# Side-chain choices in a minibinder for an OsmC-like protein

Target, an OsmC-like predicted redox regulator of disulfide bond formation from Imperialibacter (possibly one domain of it): MAEATVTPNDANFQVSAKIRQHEVMLDEPEDKGGGDTAPTPSEFVCASLAACTTITLQMYIQHKGWEASVESVNVVYETVDGVGTFRRKVVLAGYTQEQLPRLTSVANSCPIHKMLSKANPIDTEIN

Starting binder, 64 residues: DRRRRRLRRLRRLFRKVVKKRENEPPEIIENFAPFFMDIVEENPDVDFDEDDVEFFFLLFLRFQ

Here is the predicted structure of the unmutated complex.
Amino acid sequence: MAEATVTPNDANFQVSAKIRQHEVMLDEPEDKGGGDTAPTPSEFVCASLAACTTITLQMYIQHKGWEASVESVNVVYETVDGVGTFRRKVVLAGYTQEQLPRLTSVANSCPIHKMLSKANPIDTEIN
Amino acid sequence: DRRRRRLRRLRRLFRKVVKKRENEPPEIIENFAPFFMDIVEENPDVDFDEDDVEFFFLLFLRFQ
């Protein structure tokens, strides 16, 4: 289970998210009425996919005992012809060409990838 | 054909990995099967081994 509680701050569109004992801020850019003091909600979605991809690959590499490593994962979300697409670029070091197909399949199997690639019900209650 | 032989081999590996996990609730095994088959079908050219199947089971458990 994952849970986050978000409350607005005094500055327009700036919010604080409390996630267990952790706290982070989100905002919007100035040209959209925010203060540009923190990443946007969609940027955090990209970061979540990139982080999940990184961690899942690290777990797999450790499980196999391989010497490969994850250098970076970049994720862009954009709309092309009315269709939203995540474009993910994974940079690995120390892998062999034989290992690459398995590393690719593992990147595609990370939980956030699976979550974002299907429709999920959102149940709403307003009091 | 080649697709059928691959699926047969991977099902055998699936059963072997699941047998090691007899203490898991039956619904965990039931829910892992479609998760694993989705990965298999998305990656038709990857020759997964037993360690791969075990990894995917452990990954599945972590995110339940």
């Amino acid at each position: 289970m994952a849970e986050a509680t978000v409350t607005p701050n005094d500055a327009n569109f700036q919010v604080s998210a409390k996630i267990r004992q952790h706290e982070v801020m989100l905002d919007e850019p100035e040209d959209k009425g925010g203060g540009d003091t923190a990443p946007t909600p969609s940027e955090f979605v990209c970061a979540s996919l990139a982080a999940c991809t990184t961690i899942t690959l690290q777990m797999y590499i450790q499980h196999k005992g391989w010497e490969a490593s994850v250098e970076s994962v970049n994720v862009v979300y954009e709309t092309v012809d009315g269709v939203g697409t995540f474009r993910r670029k994974v940079v690995l070091a120390g892998y062999t060409q034989e290992q690459l197909p398995r590393l690719t399949s593992v990147a595609n199997s990370c939980p956030i990838h699976k979550m974002l690639s299907k429709a999920n019900p959102i149940d709403t209650e307003i009091n | 054909d080649r697709r059928r032989r691959r699926l047969r081999r991977l099902r055998r590996l699936f059963r072997k990995v699941v047998k090691k996990r007899e203490n898991e609730p039956p619904e965990i095994i039931e829910n892992f099967a479609p998760f694993f088959m989705d990965i298999v079908e998305e990656n038709p050219d990857v020759d997964f081994d037993e360690d791969d199947v075990e990894f995917f089971f452990l990954l599945f458990l972590r995110f339940q």

The site spans two largely helical stretches of the target. One presents Thr56, Met59, Tyr60, His63 and Lys64; the other includes Pro101, Arg102, Ser105, Val106, Ser109, Pro111 and Lys114. The binder meets them with its second and third helices and the loop between.

All structures here are computed, so every effect on binding is a prediction rather than a measurement. Each candidate is made from, and compared with, the best design so far, called the reference.

## Val46→Thr/Phe63→Ile

Binder Val46, in the loop, rests against target Pro101, and Phe63, in helix 3, against target Pro111. What do threonine and isoleucine do there?

Prediction: Binding is weaker. Thr46 shifts to target Arg102 and hydrogen-bonds to Ser105, while Ile63 still meets Pro111. The new bond may not repay the lost nonpolar contact.

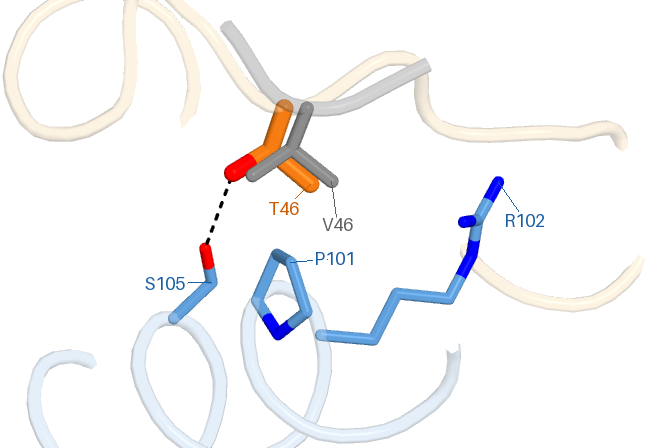
Val46→Thr, with the old side chain gray, the new one orange, and target Pro101, Arg102 and Ser105 blue. Each close-up shows one of several predicted models, with close polar atoms joined by dashes; the text follows the consensus of the predictions, so the two can differ.

## Ile39→Leu/Phe56→Ile

Ile39 in binder helix 2 touches target Ser109, and Phe56 in helix 3 touches target Val106. Can other hydrophobic residues stand in?

Prediction: The pair is severely damaging. The binder cannot be placed reliably, so no contacts explain the result.

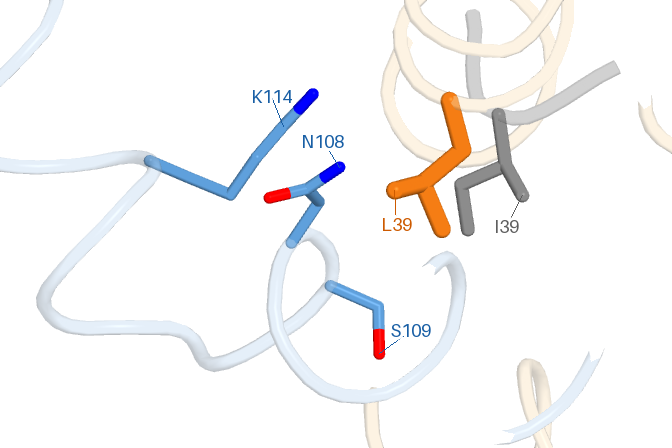
Ile39→Leu with target Asn108, Ser109 and Lys114.

## Ile39→Leu/Asp52→Tyr

Binder Asp52, in helix 3, hydrogen-bonds to target Tyr60 and forms salt bridges with Lys64 and Arg102. What if it becomes tyrosine, alongside leucine at 39?

Prediction: This candidate binds more weakly. Leu39 moves to target Lys114. Tyr52 lies against target Tyr60, Arg102 and Val106 and bonds to Ser105, but its salt bridges vanish along with several loop contacts. This basic patch probably prefers a compact acid.

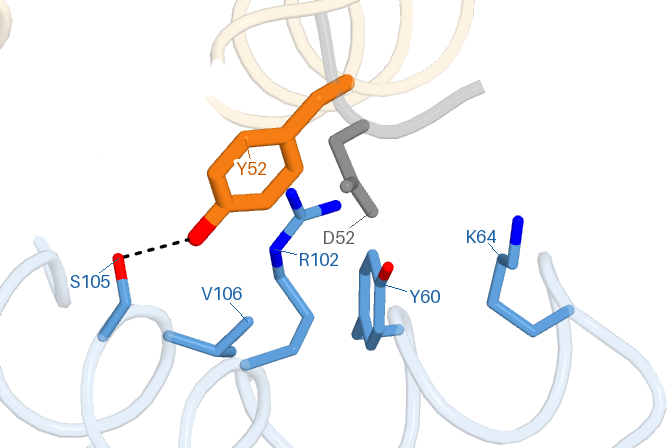
Asp52→Tyr with target Tyr60, Lys64, Arg102, Ser105 and Val106.

## Asp49→Ala/Phe56→Leu

The binder's loop residue Asp49 pairs with target Lys64, while Phe56 covers target Val106. How do smaller side chains fare?

Prediction: Binding is much weaker. Ala49 has no lasting partner, Leu56 only grazes target Ser109, and binder Val46 and Phe48 lose their contacts. Either the missing charge or the missing ring could be responsible.

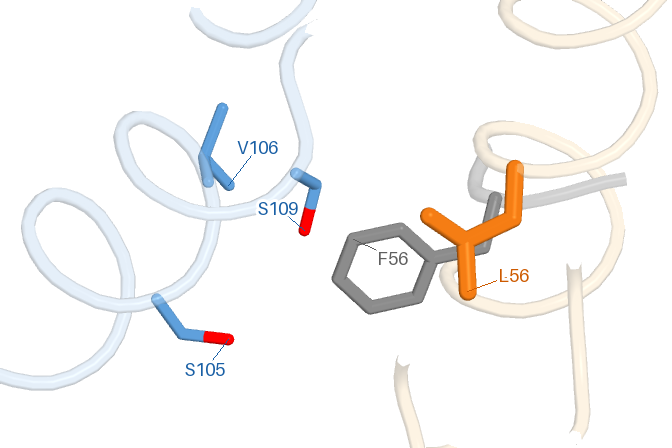
Phe56→Leu with target Ser105, Val106 and Ser109.

## Asp38→Glu/Asp51→Ser

Binder Asp38, in helix 2, hardly reaches target Lys114. Asp51, in helix 3, touches target Lys64 and has a backbone hydrogen bond with His63. What follows from glutamate and serine?

Prediction: The pair is advantageous and becomes the reference. Glu38 forms a salt bridge with target Lys114, plausibly through its extra reach. Ser51 keeps the backbone bond and adds another hydrogen bond to target His63. Either mutation may supply the gain.

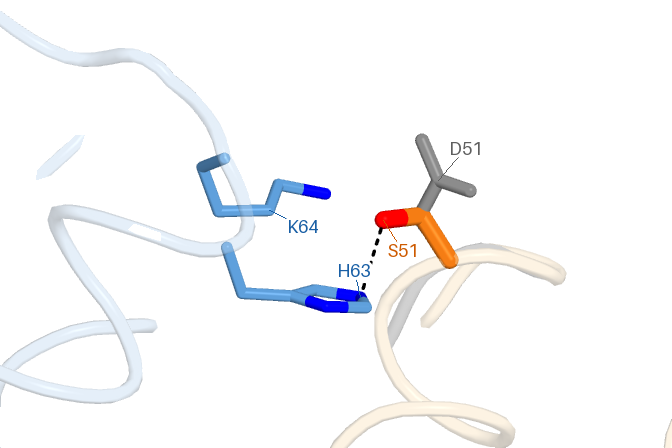
Asp51→Ser with target His63 and Lys64.

## Phe48→Thr/Leu58→Asn/Arg62→Met

Binder Phe48, in the loop, leans on target Ser105. In helix 3, Leu58 brushes target His63 and Arg62 meets target Met59. What happens when all three change?

Prediction: This candidate binds far more weakly. Thr48 hydrogen-bonds to target Arg102 and Met62 retains Met59, but Asn58 has no stable contact and binder Phe56 slides from target Val106 to Ser109. Lost hydrophobic bulk may unsettle the binder's packing.

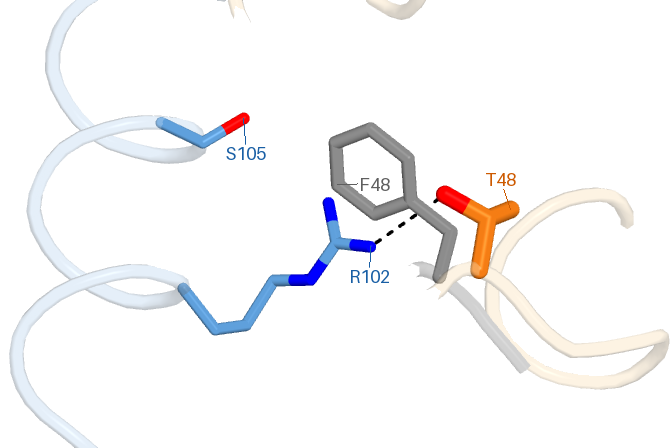
Phe48→Thr with target Arg102 and Ser105.

## Phe35→Asp/Ile39→Tyr/Asp47→Gln

In binder helix 2, Ile39 contacts target Ser109 and Phe35 skims it. The loop's Asp47 has a backbone hydrogen bond with target Arg102. How do these replacements perform?

Prediction: They are strongly damaging. Gln47 keeps the backbone bond, Asp35 grazes target Lys114, and Tyr39 adds a hydrogen bond to target Ser105. Binder Glu42, Asn43 and Val46 all lose contacts, suggesting that tyrosine crowds its neighbors.

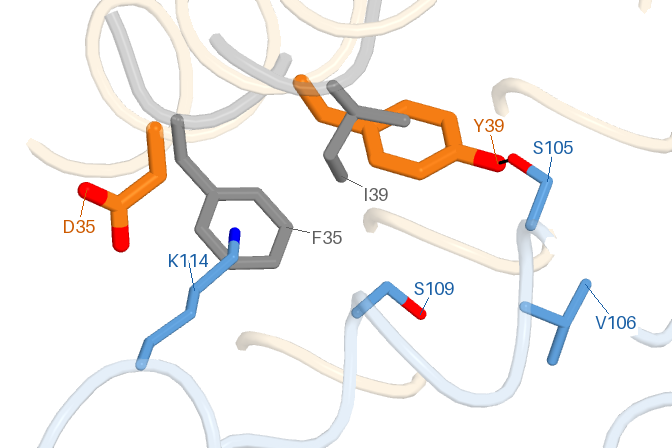
Ile39→Tyr/Phe35→Asp with target Ser105, Val106, Ser109 and Lys114.

## Glu54→Ile/Phe55→His/Leu59→Tyr

Along binder helix 3, Glu54 touches target His63, Phe55 nestles among target Met59, Tyr60, His63 and Val106, and Leu59 meets target Thr56, Ser109 and Pro111. What does reshaping this face do?

Prediction: Binding is far weaker, and no dependable complex emerges. Polar groups may fit poorly at 55 and 59, though there are no contacts to confirm it.

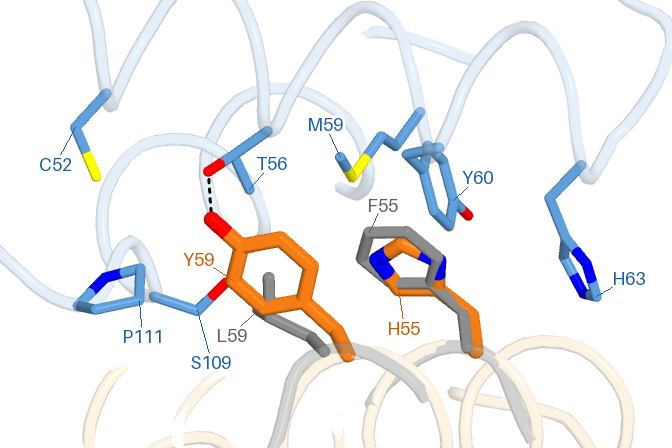
Phe55→His/Leu59→Tyr with target Cys52, Thr56, Met59, Tyr60, His63, Ser109 and Pro111.

## Val46→Ala/Leu58→Ala/Leu59→Arg

Binder Val46 contacts target Pro101, Leu58 skims His63, and Leu59 sits by Thr56, Ser109 and Pro111. What comes of two alanines and an arginine?

Prediction: The combination is very damaging. Ala46 only brushes target Ser105, and Ala58 loses touch. Arg59 hydrogen-bonds to target Thr56, but binder Phe56 leaves target Val106. Partly burying a charge may cost more than the bond returns.

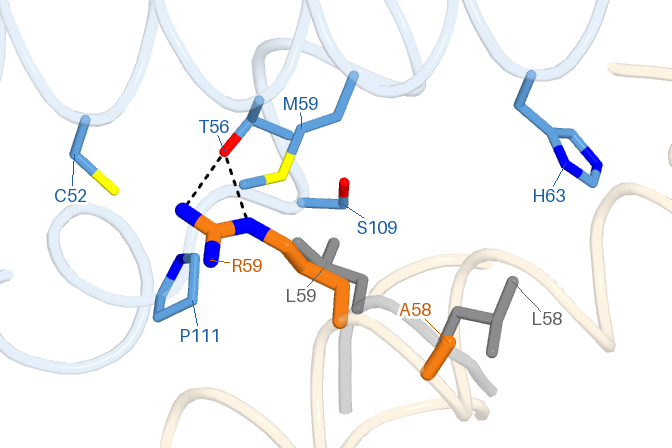
Leu59→Arg/Leu58→Ala with target Cys52, Thr56, Met59, His63, Ser109 and Pro111.

## Asn31→Arg/Asn43→Ser/Phe63→Asn

Binder Asn31, in helix 2, has no regular target partner. The loop's Asn43 touches target Ser105, and Phe63 lies on target Pro111 and Met115. How does this trio of mutations fare?

Prediction: The candidate binds more tightly and is the new reference. Ser43 hydrogen-bonds to target Ser105, Asn63 keeps Pro111, and Arg31 remains unengaged. The serine pairing is a plausible cause, but no mutation is tested alone.

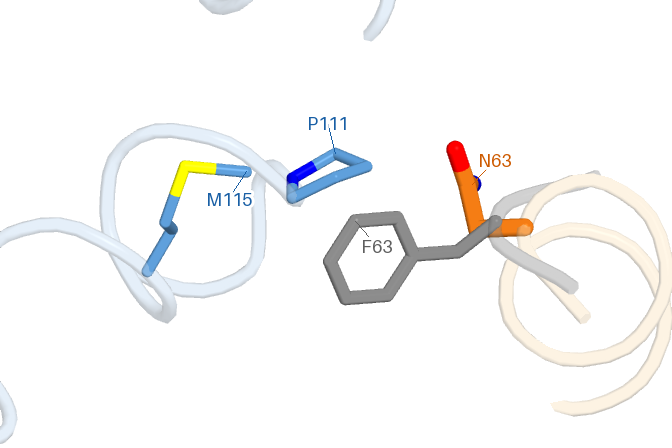
Phe63→Asn with target Pro111 and Met115.

## Glu38→Asp/Asp52→Ala/Phe55→Tyr

Binder Glu38 now pairs with target Lys114 and Lys118, Asp52 bridges target Lys64 and Arg102, and Phe55 sits beside target Tyr60. What if one acid shortens, another goes, and the ring gains a hydroxyl?

Prediction: Binding is much weaker, with no trustworthy placement of the binder. Lost charge pairing is a possible cause, as is the added hydroxyl.

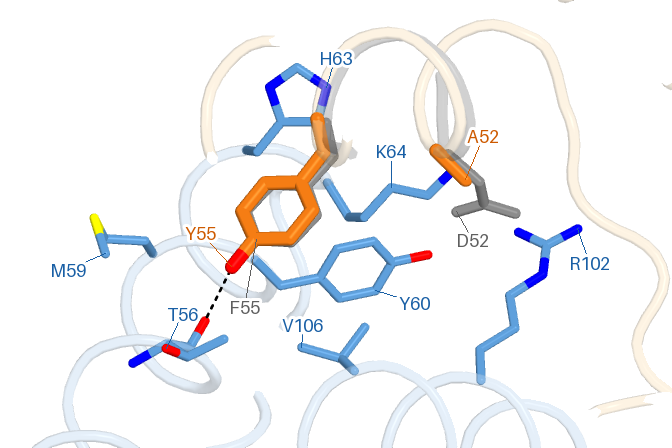
Phe55→Tyr/Asp52→Ala with target Thr56, Met59, Tyr60, His63, Lys64, Arg102 and Val106.

## Phe55→Leu/Leu58→Ile

Binder Phe55 contacts target Met59, Tyr60, His63 and Val106, while Leu58 just reaches His63. Do swaps that stay hydrophobic matter?

Prediction: They are highly damaging. Leu55 keeps the same partners and Ile58 grazes target Met59, while binder Ser51 trades a hydrogen bond from target His63 to Lys64. The contacts hardly explain so large a loss; leucine may fill the space less fully than a ring.

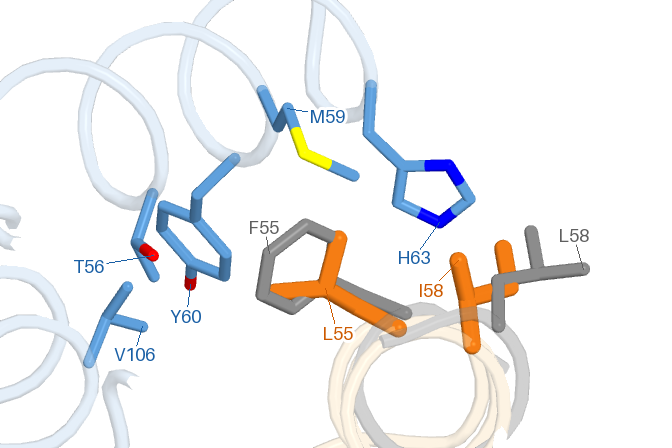
Phe55→Leu/Leu58→Ile with target Thr56, Met59, Tyr60, His63 and Val106.

## Glu42→Asn/Ser43→Thr/Asp47→Glu

Binder Glu42, in helix 2, forms a salt bridge with target Lys114. Ser43 bonds to target Ser105, and Asp47 has its backbone bond with target Arg102. Can other polar residues serve?

Prediction: This candidate binds more weakly. Glu47 preserves the backbone bond, but Asn42 disengages and Thr43 touches target Ser105 without bonding. Those two losses probably account for the decline.

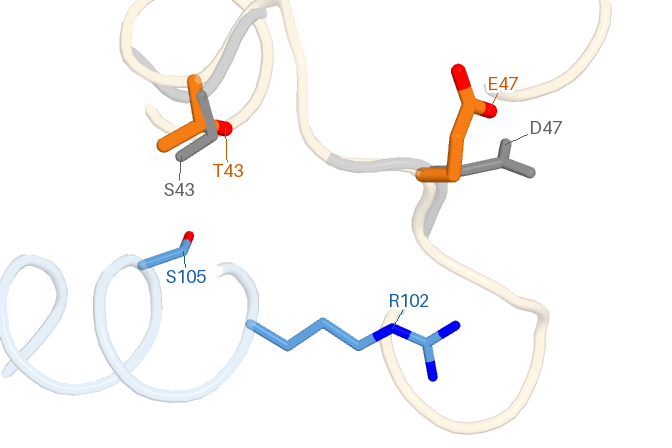
Ser43→Thr/Asp47→Glu with target Arg102 and Ser105.

## Ile39→Leu/Val46→Ala/Glu54→Arg

Binder Ile39 meets target Ser109, Val46 meets Pro101 and Arg102, and Glu54 lightly touches His63. What do an isomer, a truncation and a charge reversal bring?

Prediction: Together they are damaging. All three positions keep their partners, and binder Asp49 even gains a salt bridge to target Arg102, so the contacts offer no clear reason.

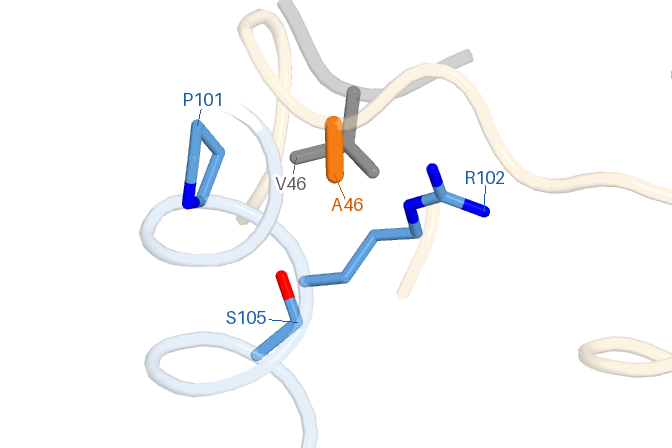
Val46→Ala with target Pro101, Arg102 and Ser105.

## Glu54→Asp/Phe55→Trp/Asn63→Ser

Binder Glu54 skims target His63, Phe55 lies between the target's two stretches, and Asn63 contacts target Pro111. How does a larger ring with two shorter side chains do?

Prediction: Binding is weaker. Asp54 and Ser63 make only glancing contact. Trp55 additionally reaches target Thr56, but binder Phe56 loses target Val106, perhaps displaced by the bigger ring.

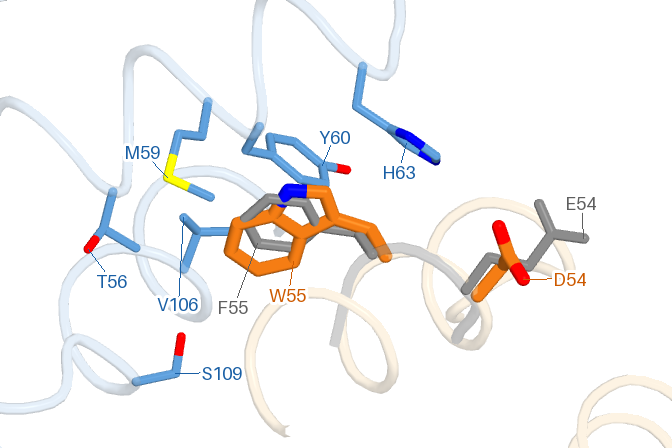
Phe55→Trp/Glu54→Asp with target Thr56, Met59, Tyr60, His63, Val106 and Ser109.

## Phe35→Arg/Phe48→Thr/Ser51→Asp

Binder Phe35 grazes target Ser109, Phe48 rests on Ser105, and Ser51 bonds to His63 while touching Lys64. What if both rings go and aspartate returns?

Prediction: The candidate binds much more weakly. Arg35 finds no partner, Thr48 bonds to target Arg102, and Asp51 keeps only its backbone bond. Binder Ile39, Glu42 and Phe55 also lose contacts, hinting that the rings support the wider interface.

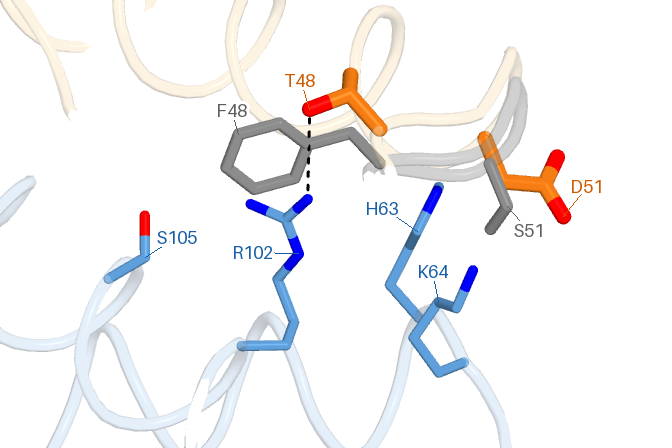
Ser51→Asp/Phe48→Thr with target His63, Lys64, Arg102 and Ser105.

## Glu42→Tyr/Leu58→Val

Binder Glu42 pairs with target Lys114, and Leu58 brushes target His63. What is the effect of tyrosine and valine?

Prediction: The pair is damaging. Tyr42 settles against target Asn108, and Val58 makes no lasting contact. As with asparagine at 42, the missing salt bridge is a likely cost.

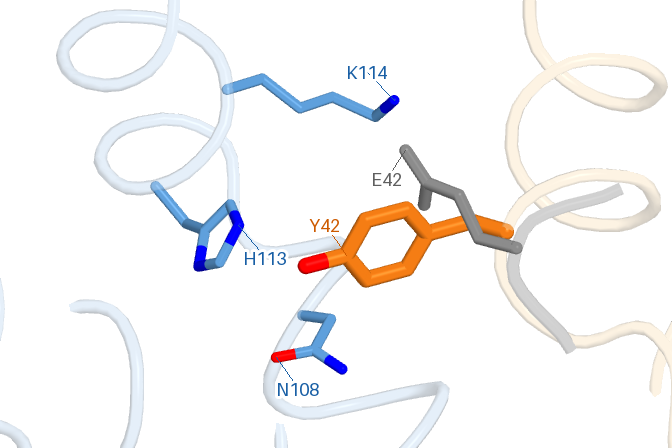
Glu42→Tyr with target Asn108, His113 and Lys114.

## Phe48→Ser/Leu59→Val/Asn63→Glu

Binder Phe48 touches target Ser105, Leu59 spans Thr56 and Ser109, and Asn63 meets Pro111. How do two smaller residues and an acid fare?

Prediction: Binding is far weaker. Ser48 bonds to target Arg102, while Val59 and Glu63 both contact target Pro111. Valine seems too short to span leucine's site, and a hydroxyl again appears a poor substitute for the ring at 48.

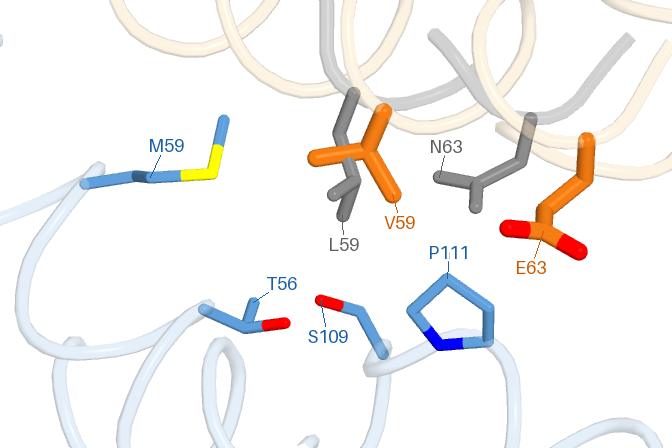
Leu59→Val/Asn63→Glu with target Thr56, Met59, Ser109 and Pro111.

## Which design comes out best?

The best carries Asn31→Arg/Asp38→Glu/Asn43→Ser/Asp51→Ser/Phe63→Asn. It is predicted to bind far more tightly than the start, with a confidently modeled interface.

Final sequence: DRRRRRLRRLRRLFRKVVKKRENEPPEIIERFAPFFMEIVEESPDVDFDESDVEFFFLLFLRNQ

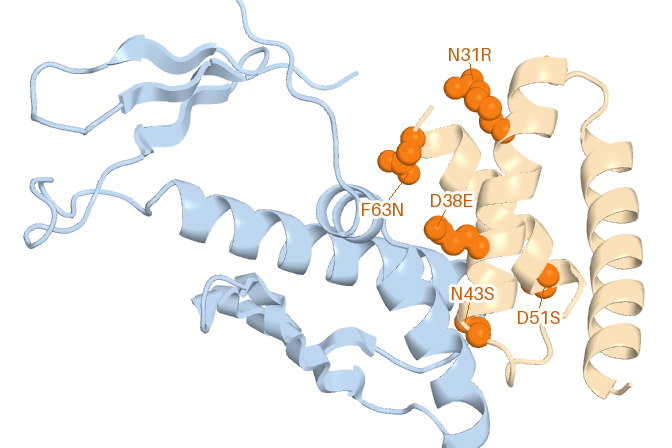
The final complex, with the target pale blue, the binder pale orange, and side chains that differ from the start as orange spheres.

## What does this target want from a binder?

The predictions favor a hydrophobic center of binder Phe55, Phe56 and Leu59 against the target surface around Met59, Tyr60, Val106 and Ser109, supported by binder Ile39, Val46 and Phe48. Shape seems to matter, since even candidates with hydrophobic substitutes are predicted to bind more weakly.

Around that center, they favor acids facing the target's basic residues: Glu38 and Glu42 toward Lys114, Asp49 toward Lys64, and Asp52 between Lys64 and Arg102. Serines at binder positions 43 and 51 offer hydrogen bonds to target Ser105 and His63, and binder position 63 needs no ring.

The predictions argue against resizing the central side chains, making them polar, or trading salt bridges for aromatic bulk. Because the mutations always come in groups, each position's preference remains an inference.